# Side-chain recognition between a minibinder and a trigger factor domain

The starting design was a 65-residue, three-helix minibinder against a trigger factor C-terminal domain-containing protein. Its second helix lay against target Ile144, Tyr148 and Tyr162, while its third ran from target Val166 and Glu170 past Arg114 to a largely nonpolar patch around Leu77, Val81 and Tyr92.

Target sequence: MQASIKKLPDYKQIASQVKKGEVKVTPEEIEKIRQEKERREKERVRQEILQKVAEEAEIEIPEDMVQRERDLILNNLKQQVSQMLQMSFEDYLKKIQKTEQELAQSLLPEAEKRVKNLLVLKAVAEKENIRASEEEIKKETDKILRSYPNVQNIDENQLKEYTKEVIRNEKTLQLLESFIGN

Starting binder: MFIFFFLYLLSEDDKYFEKKYHKFVIEIFQNNSDDDDDFDDDDDDNPRYIVYYLRRDFEILLKLL

The two are predicted to dock like this:
Amino acid sequence: MQASIKKLPDYKQIASQVKKGEVKVTPEEIEKIRQEKERREKERVRQEILQKVAEEAEIEIPEDMVQRERDLILNNLKQQVSQMLQMSFEDYLKKIQKTEQELAQSLLPEAEKRVKNLLVLKAVAEKENIRASEEEIKKETDKILRSYPNVQNIDENQLKEYTKEVIRNEKTLQLLESFIGN
Amino acid sequence: MFIFFFLYLLSEDDKYFEKKYHKFVIEIFQNNSDDDDDFDDDDDDNPRYIVYYLRRDFEILLKLL
């Protein structure tokens, strides 16, 4: 016995009763899309500049620096699996059919690329005398600590030094962007 | 469910990754894994290259699936 439909309703009448809502795009939605496209193009340009500079640079890459960057990436992936995919990291590893060590190994090319870019940024910042001011460091560290007011045992000196480097790198990227052709 | 959440995030809304920058920094320098909050501040002066890398990490995570 093949599958069959025993009753076919008046589908023309049923369909005629369905209304299509009006599709509108507000000026605010258009501006949001434009801003997002500009932001993505800005990041693409930054990465192209870093890639081209790194290709022509002579860079000695410490292996331990790559391994530390790899570990930072891995730690963020663990957090994102929990927060965004809402699954345990163990279940994620089973789904991708890798051990944690195999996943970490697969991250080494990306980690090396990021280390190269960071070393380029450091060298450019040194040549251009780009630094984070104490006011900028304090503002940024205060914002970070305010976001997590119950946090204890944070090494504030290490936070300050990390934040100093982050601000310097952002300023350096802004400088590099100022040289693009227009 | 997960597919819908994933598509929502890829629809150009980077606010999740901007919000996570501060949490990421705190967790690097601390032994506490308390995951509770939200700062509801849309702050355009977050270092954009860090937000880019957080988004890049999520793309890597999905690509391996």

All structures were computed, and every verdict on binding came from a predicted interface rather than a measurement. Each mutant carried replacements in the binder and was compared with the parent sequence, the best design up to that point.

## Glutamate 27 to glutamine, glutamine 30 to histidine, arginine 48 to glutamate, leucine 54 to lysine

This mutant's predicted binding was weaker than the parent's, with no reliable pose. Binder Arg48 had hydrogen-bonded to target Glu170 through its backbone, so an acid there may have met repulsion, although any of the replacements could have been responsible.

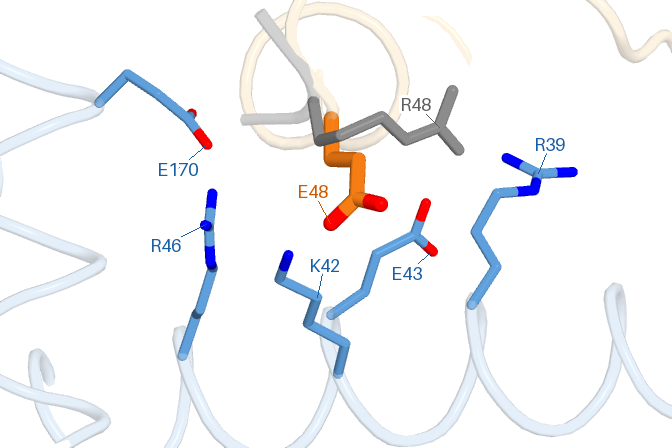
Arginine 48 to glutamate near target Arg39 and Glu170, with the old side chain gray, the new orange and target residues blue. Here and below, any dashes link polar atoms that lie close in one sampled model; a bond that most other predictions lack is treated as absent in the text.

## Lysine 23 to leucine, arginine 55 to glutamine, leucine 62 to tryptophan

These replacements left a weaker predicted binder, whose position was uncertain. Binder Lys23 had rested on target Tyr148, but the other two residues had made little contact, and the cause remained unclear.

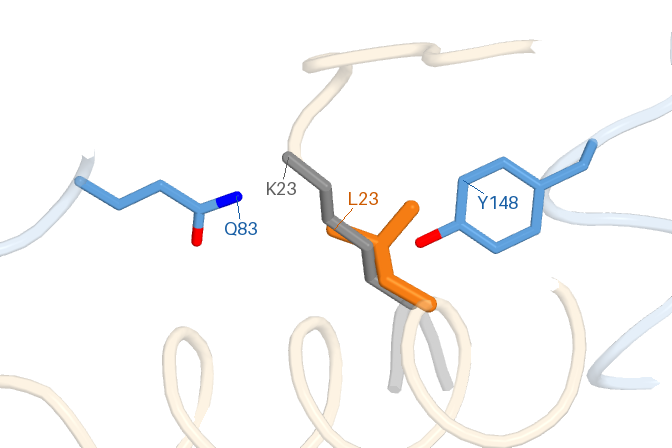
Lysine 23 to leucine, with target Gln83 and Tyr148.

## Phenylalanine 2 to valine, phenylalanine 5 to tyrosine, tyrosine 52 to glutamate, leucine 61 to isoleucine

Following these changes, the binder was predicted to bind more strongly, and it became the parent sequence. Binder Glu52 formed a salt bridge with target Arg39 that tyrosine could not make, plausibly outweighing its proximity to target Glu43. Binder Ile61 kept leucine's partners, while positions 2 and 5 made no steady contact.

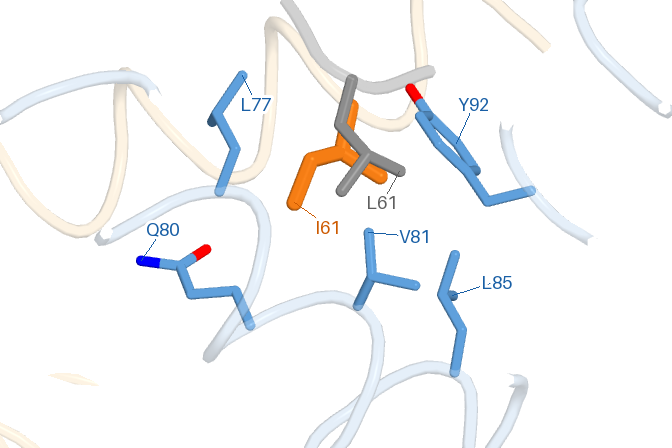
Leucine 61 to isoleucine among target Leu77, Val81, Leu85 and Tyr92.

## Glutamine 30 to serine, leucine 54 to phenylalanine

Predicted binding improved, and both replacements were carried forward. Binder Phe54 retained the backbone hydrogen bond to target Gln80 and added packing against Asn76, perhaps through its broader ring. Binder Ser30 touched target Ile154 instead of Val151.

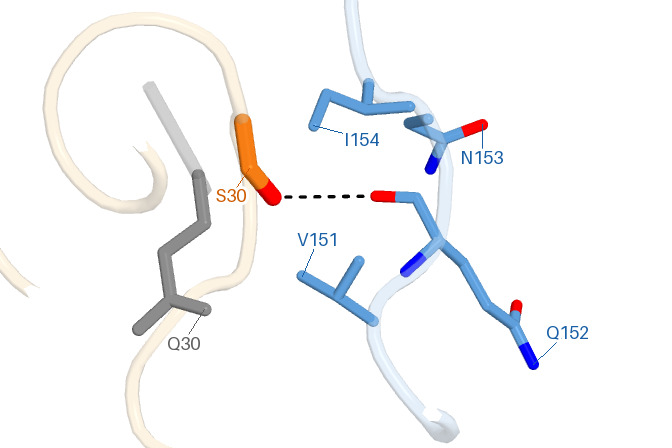
Glutamine 30 to serine beside target Val151 and Ile154.

## Isoleucine 26 to glutamine, tyrosine 49 to histidine

Computed binding was far weaker than the parent's, and no dependable pose emerged. Binder Ile26 had nestled against target Ile144, Tyr148 and Val151, and binder Tyr49 against target Val166 and Leu173. More polar side chains probably suited these greasy surfaces poorly.

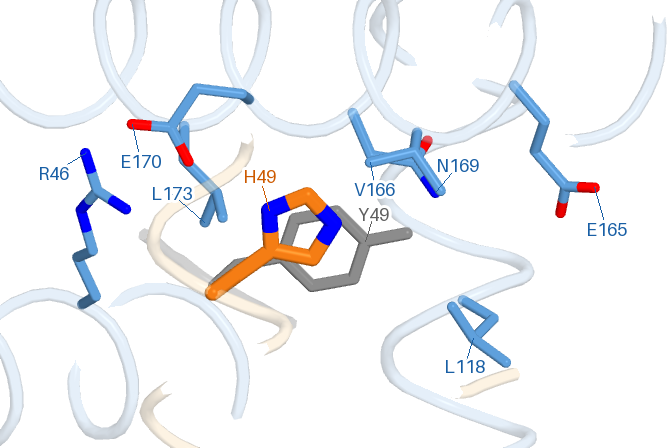
Tyrosine 49 to histidine, with target Val166, Asn169, Glu170 and Leu173.

## Tyrosine 16 to isoleucine, aspartate 37 to phenylalanine, glutamate 52 to arginine, arginine 55 to phenylalanine

This combination made a much weaker predicted binder that could not be placed with confidence. Reversing the charge at binder position 52 removed the partner of target Arg39, a plausible cost. Binder Tyr16 had also covered target Met84.

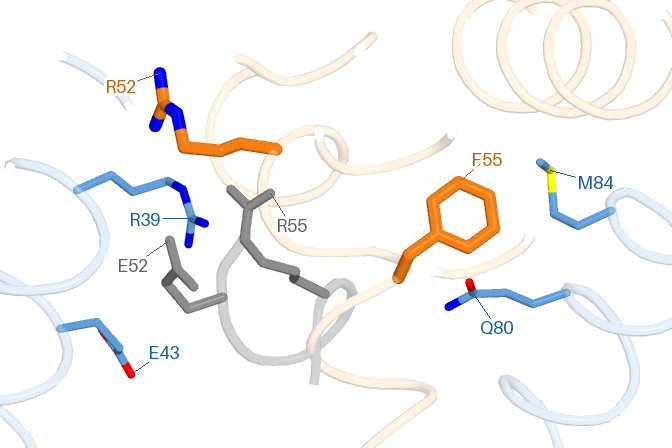
Glutamate 52 to arginine and arginine 55 to phenylalanine, superposed on the parent's pose, with target Arg39 and Glu43.

## Asparagine 31 to threonine, tyrosine 53 to glutamine, phenylalanine 54 to proline, isoleucine 61 to valine

After these replacements, the binder was expected to bind far more weakly, and its pose was unresolved. Proline probably disrupted the third helix where binder Phe54 had met target Asn76 and Gln80. Valine also offered less bulk to the patch around target Leu77.

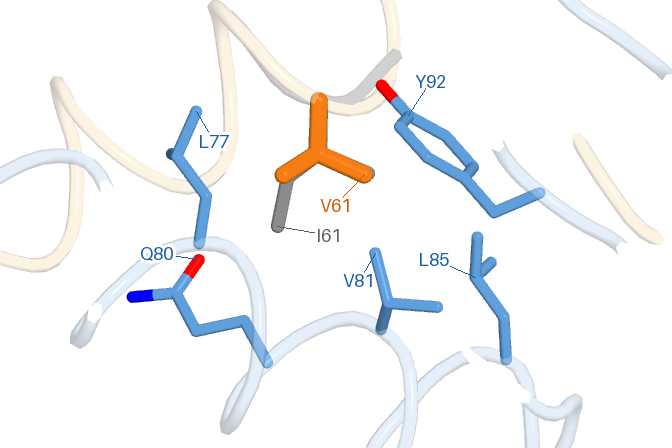
Isoleucine 61 to valine, with target Leu77, Val81 and Tyr92.

## Aspartate 37 to valine, aspartate 44 to glutamine, proline 47 to leucine

Predicted binding stayed about the same, and the parent was retained. Binder Leu47 kept proline's contacts and reached target Ile167, while binder Val37 moved from target Tyr148 to Ser147 and Pro149. The lost salt bridge between binder Arg56 and target Glu110 may have offset any gain.

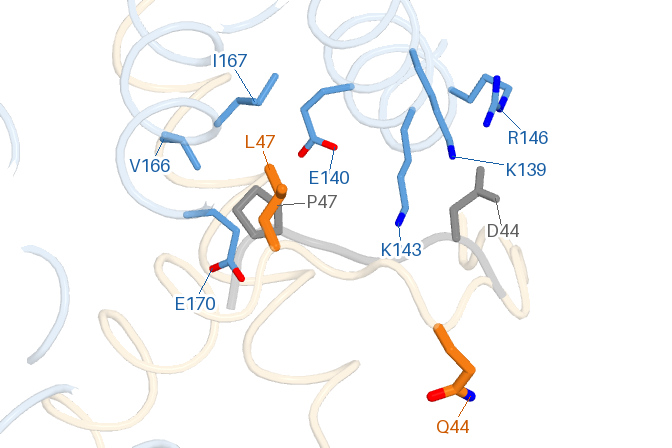
Proline 47 to leucine and aspartate 44 to glutamine, with target Lys139, Glu140, Val166 and Ile167.

## Tyrosine 16 to methionine, arginine 55 to tyrosine, aspartate 57 to tyrosine

Modelled binding fell far below the parent's, with no trustworthy pose. Binder Asp57 had formed both a salt bridge with target Arg114 and a hydrogen bond with Asn76. A bulky, neutral ring was unlikely to do both jobs, though its effect was not isolated.

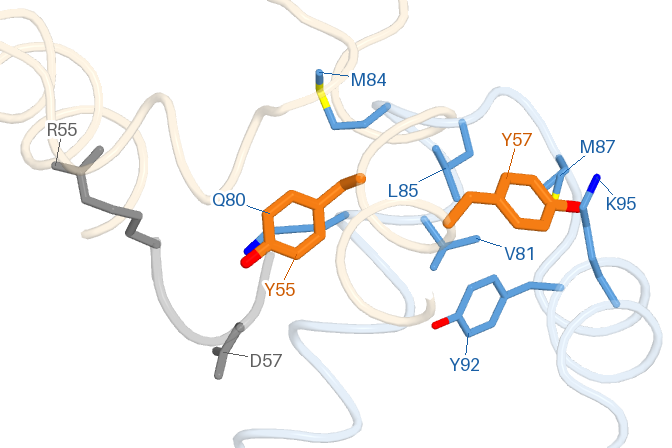
Aspartate 57 to tyrosine and arginine 55 to tyrosine, overlaid on the parent's pose, with target Gln80, Met84 and Tyr92.

## Phenylalanine 29 to tyrosine, proline 47 to leucine, leucine 64 to methionine

These changes left a roughly equal predicted binder and were not kept. Binder Tyr29 still lay on target Gln158 and Tyr162 but lost Leu159. Binder Leu47 again reached target Ile167, and binder Met64 extended to target Leu103, with no evident net benefit.

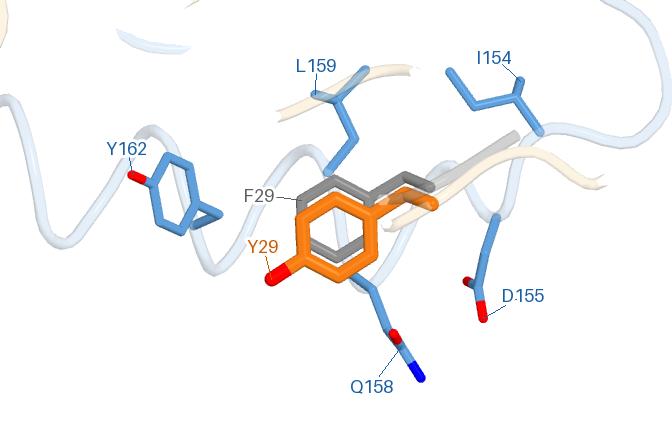
Phenylalanine 29 to tyrosine beside target Gln158, Leu159 and Tyr162.

## Tyrosine 16 to glutamate, phenylalanine 29 to methionine

With this pair, the binder was predicted to bind much more weakly. Binder Glu16 abandoned target Met84, a poor partner for a charge, and first-helix packing on Met84 and Leu85 also disappeared. Binder Met29 lost target Gln158 and the backbone hydrogen bond to Asp155, both of which phenylalanine and tyrosine had maintained.

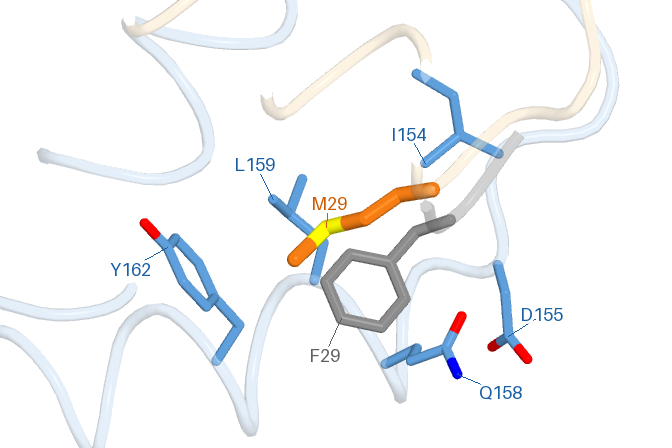
Phenylalanine 29 to methionine, with target Asp155, Gln158 and Tyr162.

## Isoleucine 26 to tyrosine, proline 47 to leucine, phenylalanine 54 to serine

Computed binding deteriorated sharply, leaving the pose in doubt. Since binder Leu47 had been tolerated before, suspicion fell on the other replacements. Tyrosine may have crowded the site at target Ile144, and serine lacked the ring that had met target Asn76.

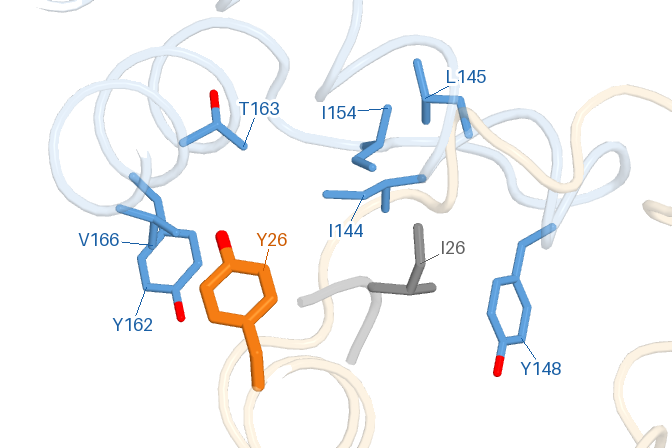
Isoleucine 26 to tyrosine, placed on the parent's pose, with target Ile144, Tyr148 and Tyr162.

## Tyrosine 21 to alanine, asparagine 31 to glutamine, phenylalanine 39 to histidine

This mutant's expected binding was far weaker than the parent's. Binder Ala21 lost tyrosine's packing and hydrogen bond with target Glu140, the likeliest cause. Binder Gln31 remained peripheral, and binder His39 gained contact with target Pro149.

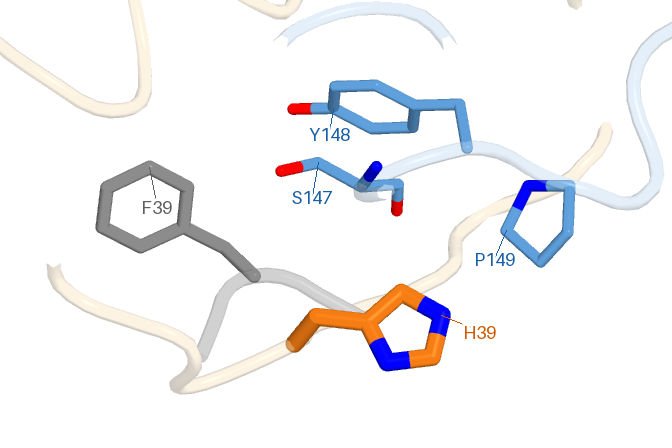
Phenylalanine 39 to histidine near target Ser147, Tyr148 and Pro149.

## Phenylalanine 6 to lysine, aspartate 34 to serine, asparagine 46 to serine

These replacements gave a stronger predicted binder, which became the parent sequence. Their own contacts did not explain it, as binder Lys6 made no steady contact and both serines only grazed the target. Elsewhere, binder Glu18 paired with target Lys143, and binder Ile61 and Leu62 took over target Met84 from binder Leu10 and Tyr16.

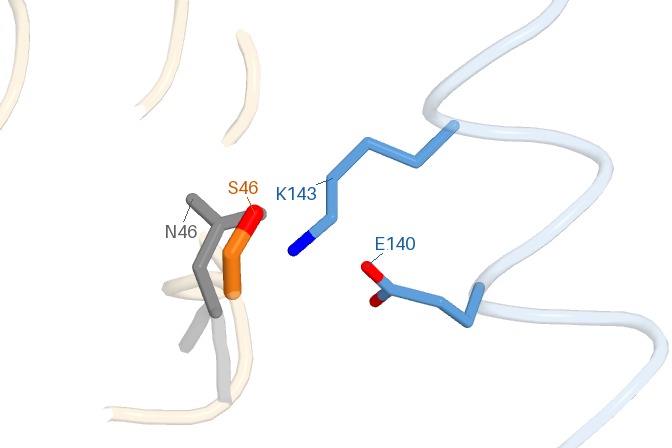
Asparagine 46 to serine near target Glu140 and Lys143.

## Tyrosine 49 to phenylalanine, tyrosine 53 to asparagine, arginine 56 to lysine

Following these changes, the binder was predicted to bind about as strongly as before, and the parent stood. Binder Phe49 traded its hydrogen bond with target Asn169 and contact with Val166 for packing on Leu118 and Leu121, suggesting that the hydroxyl was dispensable. Binder Asn53 scarcely reached target Arg114, and binder Lys56 touched target Glu110 without a salt bridge.

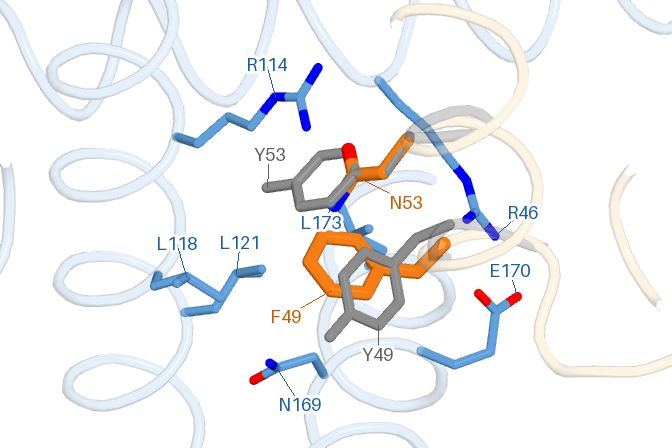
Tyrosine 49 to phenylalanine and tyrosine 53 to asparagine, with target Arg114, Leu118 and Asn169.

## Methionine 1 to aspartate, phenylalanine 24 to glutamine, aspartate 37 to serine

Modelled binding improved, and this mutant became the parent. Binder Gln24 and Ser37 hydrogen-bonded to the target backbone at Leu72 and Ser147, respectively, suggesting that these sites welcomed hydrogen-bond donors. Binder Asp1 made no steady contact, while binder Tyr16 gained a hydrogen bond with target Gln80.

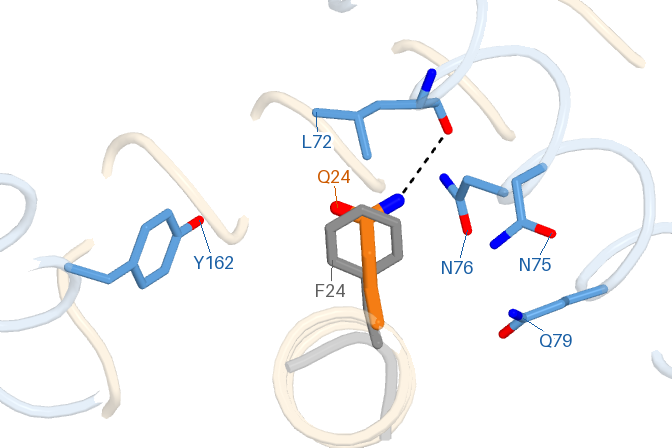
Phenylalanine 24 to glutamine beside target Leu72, Asn75 and Gln79.

## Leucine 10 to lysine, serine 37 to proline, aspartate 44 to glutamate, arginine 55 to glutamate

This set left a far weaker predicted binder without a credible pose. Lysine put a charge where binder Leu10 had touched target Met84, and proline could not donate a hydrogen bond to target Ser147. Lengthening binder Asp44 may also have disturbed its salt bridge with target Lys139.

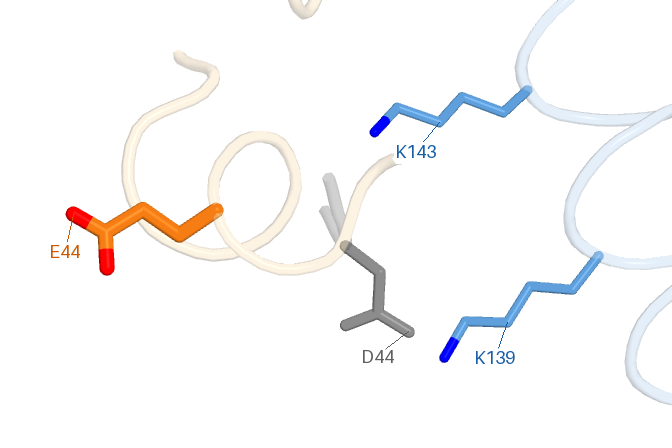
Aspartate 44 to glutamate, superposed on the parent's pose, with target Lys139 and Lys143.

## Lysine 23 to alanine, proline 47 to valine, arginine 48 to serine

With these replacements, the binder was predicted to bind far more weakly. Binder Ala23 lost target Gln79, binder Val47 lost target Glu170, and binder Tyr16 left target Gln80. New hydrogen bonds from binder Ser48 to target Arg46 and Glu170 apparently did not compensate.

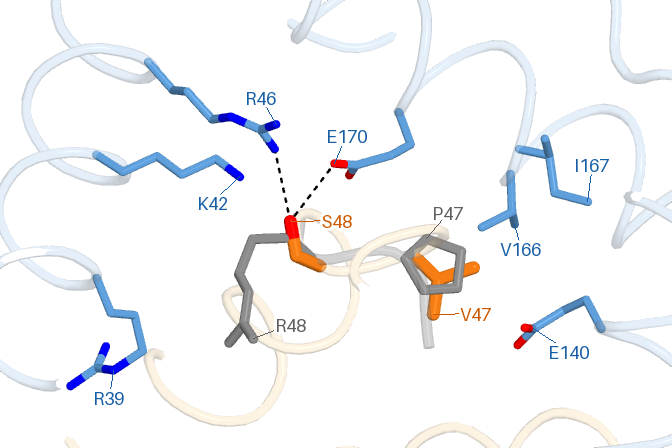
Proline 47 to valine and arginine 48 to serine, with target Arg46, Val166 and Glu170.

## The resulting design

The best design was the mutant that introduced Asp1, Gln24 and Ser37. It also inherited Val2, Tyr5, Lys6, Ser30, Ser34, Ser46, Glu52, Phe54 and Ile61. Its interface was confidently modelled, and its predicted binding far exceeded that of the start.

Final binder: DVIFYKLYLLSEDDKYFEKKYHKQVIEIFSNNSSDDSDFDDDDDDSPRYIVEYFRRDFEIILKLL

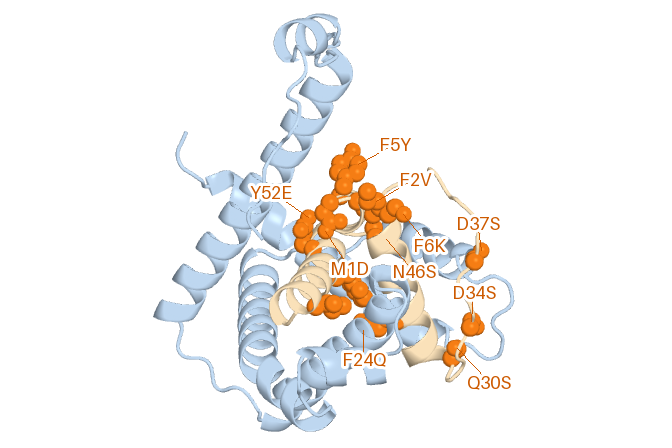
The final complex, with the target pale blue, the binder pale orange and side chains differing from the start as orange spheres.

## What the target asked of a binder

Because replacements came in groups, preferences at single positions remained inferences. The predictions favored nonpolar bulk along both main helices: binder Ile26 against target Ile144 and Tyr148, rings at binder positions 21 and 29 beside target Tyr162, a ring at 49 against target Leu173, binder Phe54 on target Asn76, and binder Ile61 or leucine among target Leu77, Val81 and Tyr92.

Around this core, they favored acids at binder positions 52 and 57, facing target Arg39 and Arg114, and hydrogen-bond donors at 24 and 37. Tyrosine at 16 and lysine at 23 were best left in place, while position 47 accepted proline or leucine. The predictions disfavored charges against target Met84, polar or oversized residues at binder position 26, proline within the third helix, and loss of the interface rings at 21, 29 and 54.